A lone phenylalanine, the only aromatic residue in the site, sits where a helix ends beside a stretch of beta strands. It belongs to our target, the delta subunit of F0F1 ATP synthase from Nautiliaceae. Nothing here has been assayed: every structure and every effect on binding is a model's prediction.

The target sequence: MIVDKYVKALLLSLNENEVVEVYEAVAKLSLVAKEPKFILLVKSPLLTVDEKVDFLSKTAECENSKFKNFLRILIENKRIDLIKEIYKKLYAEVSKMFNTYAGTVIGKVSEDTLKAIEDKLSKEFNATIKLKLKDEDLKGIKVLVDVLDVEIAVVEDRIKQNLIDTIIKAI

The starting minibinder, 82 residues long: SAEDERARRLVKQAAGLAQKYLAKLKKNLGTPKQKELKAQVEVSIIIIEQVLRNTKNPKLRKEIRRTIREIEKALEEILAQQ

Backbone model:
Amino acid sequence: MIVDKYVKALLLSLNENEVVEVYEAVAKLSLVAKEPKFILLVKSPLLTVDEKVDFLSKTAECENSKFKNFLRILIENKRIDLIKEIYKKLYAEVSKMFNTYAGTVIGKVSEDTLKAIEDKLSKEFNATIKLKLKDEDLKGIKVLVDVLDVEIAVVEDRIKQNLIDTIIKAI
Amino acid sequence: SAEDERARRLVKQAAGLAQKYLAKLKKNLGTPKQKELKAQVEVSIIIIEQVLRNTKNPKLRKEIRRTIREIEKALEEILAQQ
Repeated sequence: MIVDKYVKALLLSLNENEVVEVYEAVAKLSLVAKEPKFILLVKSPLLTVDEKVDFLSKTAECENSKFKNFLRILIENKRIDLIKEIYKKLYAEVSKMFNTYAGTVIGKVSEDTLKAIEDKLSKEFNATIKLKLKDEDLKGIKVLVDVLDVEIAVVEDRIKQNLIDTIIKAI
Repeated sequence: SAEDERARRLVKQAAGLAQKYLAKLKKNLGTPKQKELKAQVEVSIIIIEQVLRNTKNPKLRKEIRRTIREIEKALEEILAQQ
């Protein structure tokens, strides 16, 4: 896949400190990639490649020469439209590189329980897993660690509960 | 109480899913799916343990502890087959 090639080449060119800086820059570009101003600029026939690179570098708040060269390559190959896919792949590779994965727990969970889930998952996957709580009033709990393809859900049987409630009403 | 009814529902849901995943784990020992399936069971236990900590009714607490022991025993038995 062409995205994999771009991400691999980028990561091979970067040292450890540069990886974090460039990852954050790509994340910033990914956030604005759908805005009309971004689209008009990257497609404009009135701007040189260097002018487009300078704009994107400033938008990403990153003047690293390796990042700017990466942007130049994407623009020259007409692949800058892949920036969101590049971000997703880069996020996954950076997570693997540092063996550290972000996840989310959705539901009513105490801090002690959140830490217990975090510790158990970290041990099971031999990794550092950092979980954030999304406090929602669910009839259950959901645990997501996207990069590891982990989805644990304790929110089933809503159909069964609705059936029970219907039966109680009929009595 | 309303708190006791909510606790029973959540324990029933979590235990049901744990049993479903125990059955899948037994069929998937030694495969790449084993880690995720085991984690599904273990997280279900952790959720049930939270319900236990927040439950004051002694009769209900005894029921919840029994549920946890049954799931843990089943998990140990399945893993011992490997």

The binder's first helix lies near target Val154, while its second runs along the target helix bearing Thr113, Ile117 and Glu124. Each design is made from the best one so far, called the parent, and compared with it. All mutations are in the binder.

## R9K

Is R9K predicted to bind more strongly or more weakly than the parent? Neither; it is about on par. Binder Arg9, in the first helix, has no stable partner, and lysine only grazes target Asp157. Binder Gln13 also loses its hydrogen bond to the backbone of target Glu156. The parent stays.

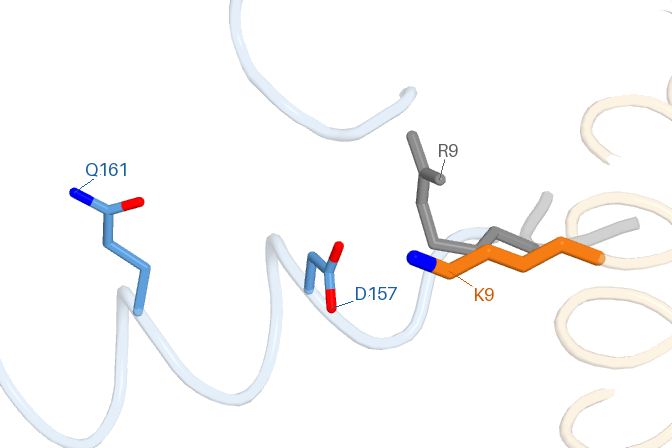
R9K near target Asp157 and Gln161, with the old side chain gray, the new one orange and target residues blue. Here and below, any dashes link polar atoms that lie close in one sampled model; the discussion ignores those that don't recur across predictions.

## Q40M and I47L

Is Q40M with I47L a predicted upgrade or downgrade? A large downgrade, and both are dropped. In the parent's second helix, Gln40 hydrogen-bonds to the backbone of target Glu151 and rests against target Ile152, while binder Ile47 meets target Ile141. Methionine lacks glutamine's polar amide, and leucine branches differently from isoleucine. Either could matter, but the variant cannot be placed reliably on the target.

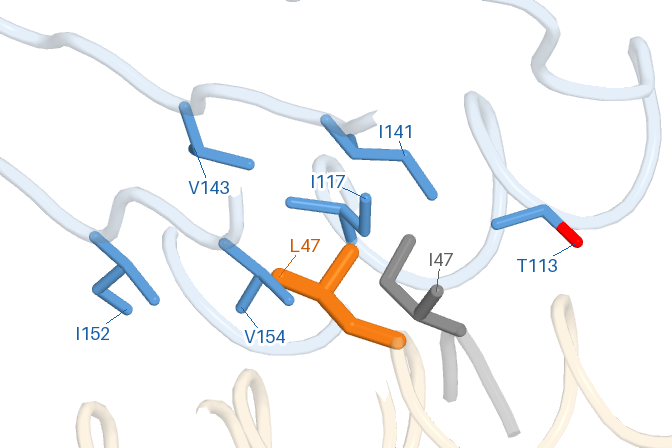
I47L among target Ile117, Ile141, Val143, Ile152 and Val154.

## Q40R

What affinity change is expected from Q40R? None to speak of, so Gln40 stays. Arginine keeps both the hydrogen bond to target Glu151's backbone and the contact with target Ile152. Another long side chain with a polar tip can apparently do the same job.

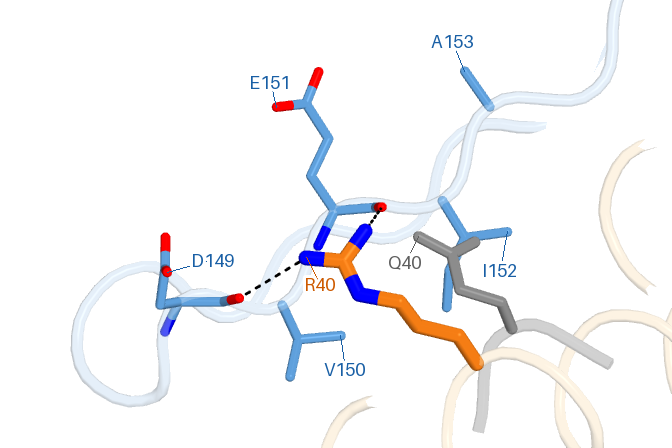
Q40R beside target Glu151, Ile152 and Ala153.

## Q40F and I46K

Do Q40F and I46K make the binder more or less effective in the model? Far less effective, and neither is kept. Phenylalanine cannot supply binder Gln40's side-chain hydrogen bond. Lysine brings a charge where binder Ile46, in the second helix, nestles against target Ala116, Ile117 and Lys120. Both are plausible costs, but there is no dependable structure to check.

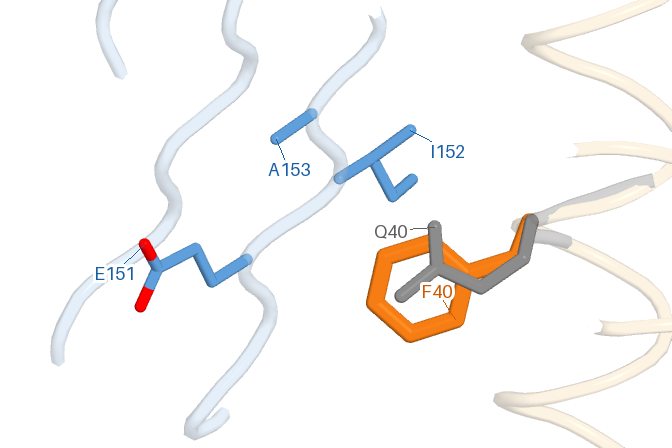
Q40F overlaid on the parent's pose, near target Glu151, Ile152 and Ala153.

## R6I and R53F

Up, down or flat: where does predicted binding go with R6I and R53F? Sharply down, so the parent stands. Binder Arg6, in the first helix, forms a salt bridge with target Asp137, and binder Arg53, in the second, hydrogen-bonds to target Thr113. Hydrophobic replacements can make neither link, though the variant's placement is uncertain and the two effects cannot be separated.

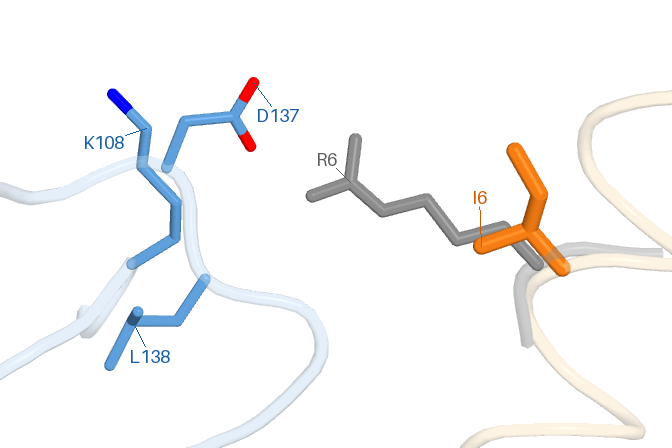
R6I overlaid on the parent's pose, near target Lys108, Asp137 and Leu138.

## L17Y and I46M

Should we expect a stronger or weaker binder from L17Y with I46M? Much weaker, and the pair is discarded. Tyrosine adds bulk where binder Leu17, in the first helix, touches target Val154. Methionine puts a flexible chain where branched Ile46 fits against the target helix. Either might disturb the fit; the model settles on no convincing arrangement.

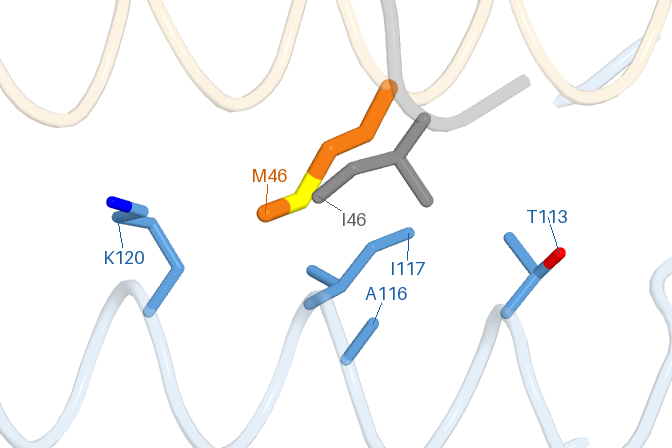
I46M facing target Thr113, Ala116, Ile117 and Lys120.

## L17N

For modelled binding, is L17N an upgrade or a downgrade? An upgrade, and it becomes the parent. Asparagine leans on target Val154 as leucine does, while binder Gln13 loses its hydrogen bond to target Glu156's backbone. A small amide may suit the polar backbone of the nearby strand, but the contacts do not explain the gain.

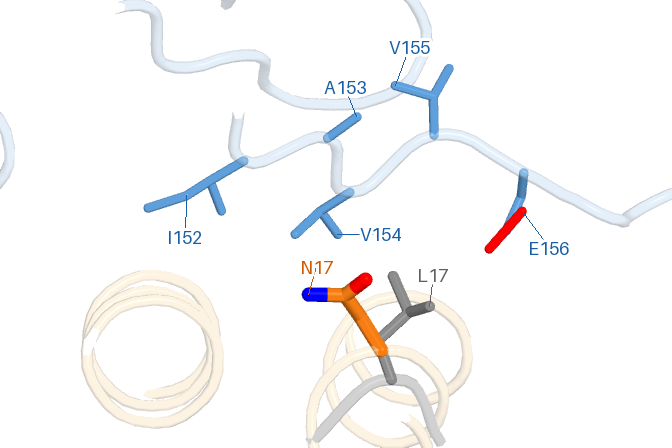
L17N alongside target Ala153, Val154 and Val155.

## K12D

What is the expected affinity change for K12D? Essentially none, and the L17N parent stays. Neither lysine nor aspartate holds a lasting contact from this first-helix position, which probably explains why reversing the charge matters so little.

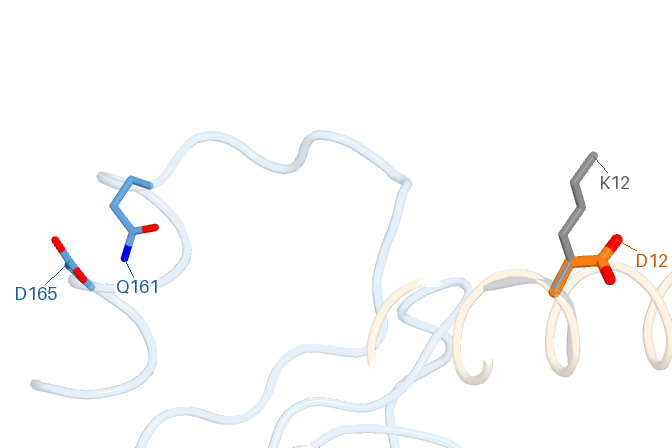
K12D with target Gln161 and Asp165.

## K35I and E42V

Are K35I and E42V predicted to leave the binder more or less effective? Much less effective, so both are set aside. In the second helix, binder Lys35 lies against the target's Phe125, and binder Glu42 against target Lys120. Valine would remove a possible repulsion from target Glu124, but also any attraction to that lysine. Without a trustworthy complex, the cause remains open.

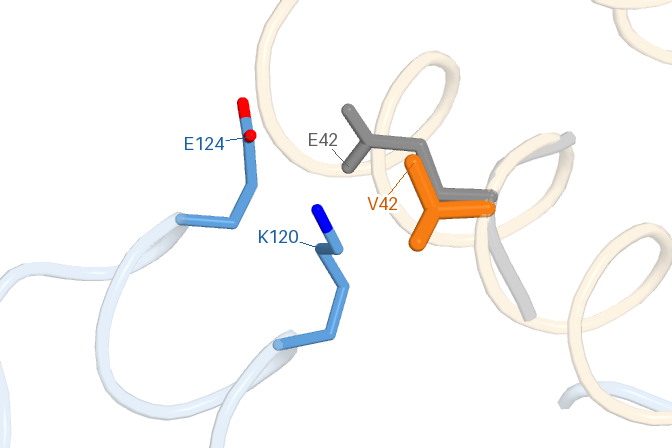
E42V overlaid on the parent's pose, beside target Lys120 and Glu124.

## K35Y and A39N

Do K35Y and A39N send predicted binding up, send it down or leave it flat? Far down, and neither is retained. Binder Ala39, in the second helix, brushes target Leu121, Glu124, Phe125 and Ile152. Asparagine may crowd that space, or tyrosine may fit poorly where binder Lys35 meets target Phe125. The modelled position is too uncertain to say.

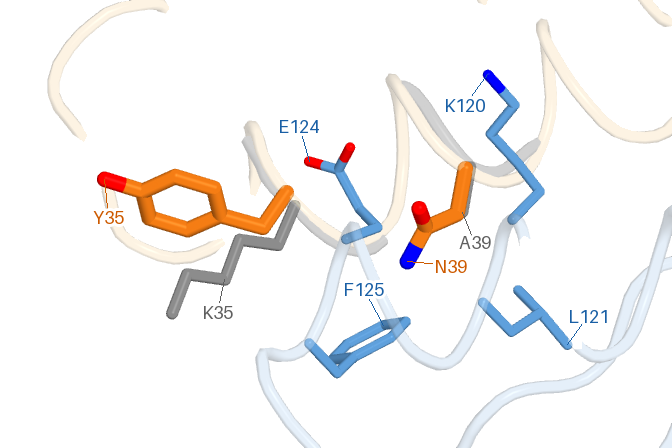
A39N and K35Y overlaid on the parent's pose, near target Leu121, Glu124 and Phe125.

## Q13I and E36L

Is Q13I with E36L modelled as stronger or weaker than the parent? Stronger, and both join L17N in the new parent. In the binder's first helix, Gln13 contacts target Glu156, whereas isoleucine reaches target Val154 too. In its second, Glu36 only skims the surface, whereas leucine settles against target Phe125, Asp149 and Val150. Better hydrophobic contact is a likely reason, though neither mutation is tested alone.

Elsewhere, binder Arg6 gains a salt bridge to target Glu156, which binder Leu10 now touches as well. Binder Asn17 trades its contact with target Val154 for a hydrogen bond to target Ala153's backbone.

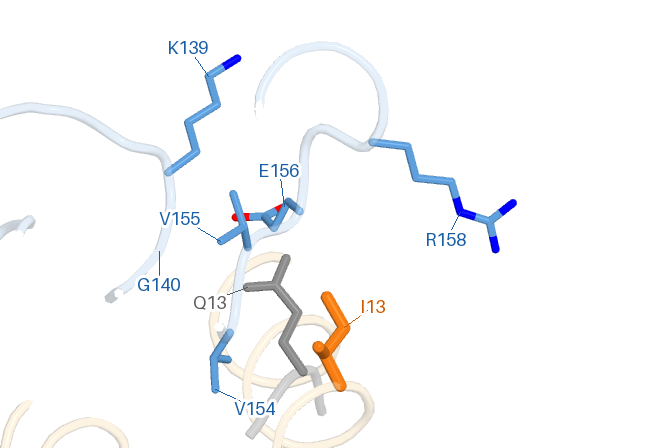
Q13I near target Val154, Val155 and Glu156.

## R53E

Is R53E an upgrade or a downgrade for predicted binding? A sideways move, so Arg53 stays. Its hydrogen bond to target Thr113 disappears and glutamate finds no regular partner, suggesting that this bond contributes little.

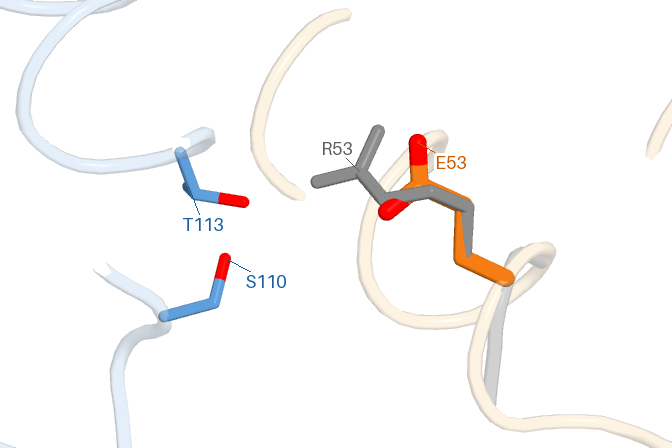
R53E near target Ser110 and Thr113.

## L36R and Q50E

How is affinity expected to change with L36R and Q50E? Hardly at all, and the parent remains. Binder Arg36 keeps leucine's contact with target Asp149 but loses target Phe125 and Val150. In the second helix, binder Glu50 preserves glutamine's hydrogen bonds to target Ser110 and Thr113 but loses the one to target Lys108's backbone, probably because glutamate lacks a donor. New contacts may compensate: binder Tyr21 hydrogen-bonds to target Glu151's backbone, and binder Val43 reaches target Val143.

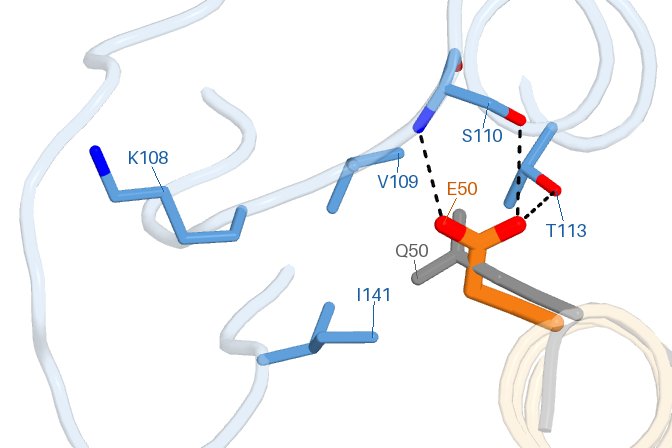
Q50E beside target Lys108, Ser110 and Thr113.

## I13A and R53L

Does the model find the binder more or less effective with I13A and R53L? About equally effective, and neither is adopted. Binder Ala13 only brushes target Val154 and Glu156, where isoleucine sits snugly, and binder Leu53 gives up the hydrogen bond to target Thr113. Binder Asn17 swaps its backbone bond for contact with target Val154 again, while binder Leu10 and Leu36 lose touch with target Glu156 and Asp149, respectively. A large side chain at position 13 seems dispensable.

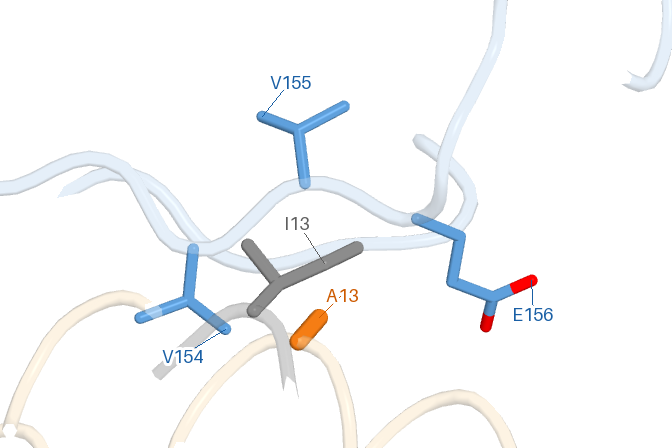
I13A near target Val154, Val155 and Glu156.

## K35Y and I46F

Up, down or flat: what do K35Y and I46F do to computed binding? It goes steeply down, and both are rejected. In this parent, Lys35 makes only glancing contact with target Glu124 and Phe125, while binder Ile46 still fits against target Ala116, Ile117 and Lys120. An aromatic ring may be too bulky at either position, but no reliable complex emerges to show which.

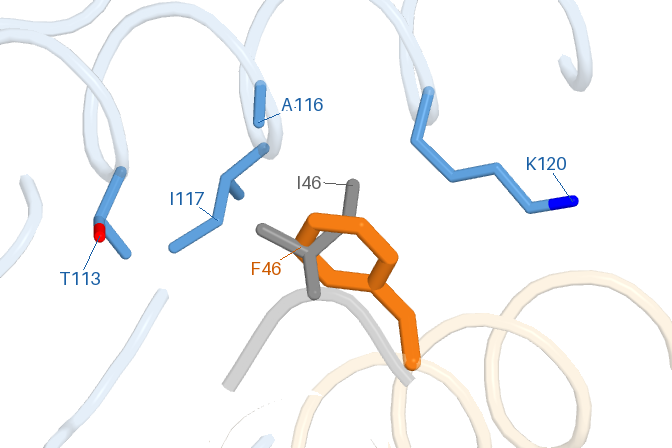
I46F facing target Thr113, Ala116, Ile117 and Lys120.

## K38I

Is K38I expected to bind more strongly or more weakly? Neither; it roughly matches the parent, which stays. Binder Lys38, in the second helix, both touches target Glu124 and forms a salt bridge with it. Isoleucine keeps only the packing, so the charge pair appears to add little.

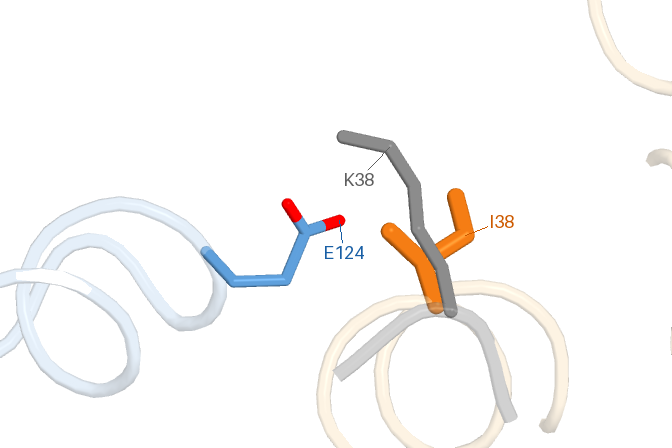
K38I beside target Glu124.

## What this target wants

The best design carries Q13I, L17N and E36L, and is predicted to bind far better than the start.

Its sequence: SAEDERARRLVKIAAGNAQKYLAKLKKNLGTPKQKLLKAQVEVSIIIIEQVLRNTKNPKLRKEIRRTIREIEKALEEILAQQ

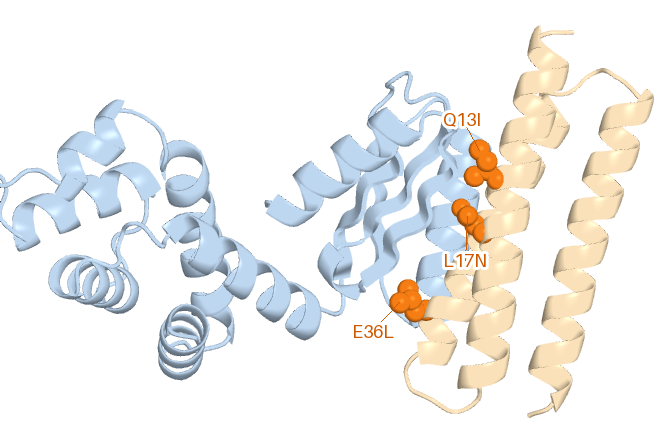
The final complex, with the target pale blue, the binder pale orange and side chains changed from the start as orange spheres.

The predictions favor a hydrophobic center on the binder's second helix, where Val43, Ile46 and Ile47 cover target Ile117, Leu121, Ile141 and Ile152. Binder Leu36 extends that surface to target Phe125, although arginine there is tolerated alongside Q50E. Long polar side chains suit the flanks: glutamine or arginine at binder position 40, and glutamine or possibly glutamate at 50, facing target Ser110 and Thr113.

On the first helix, they favor asparagine at position 17, the only mutation to bring a gain by itself. Isoleucine at 13 belongs to a favorable pair, but alanine does about as well alongside R53L. Binder positions 9, 12, 38 and 53 each accept a substitution with little predicted effect.

The predictions argue against replacing binder Ile46 or Lys35, putting a hydrophobic residue at 40, or making the R6I and R53F pair. They also suggest caution at binder Ala39, Glu42 and Ile47, and with tyrosine at 17. All those losses come from paired mutations, so they flag risky combinations without assigning blame to any single residue.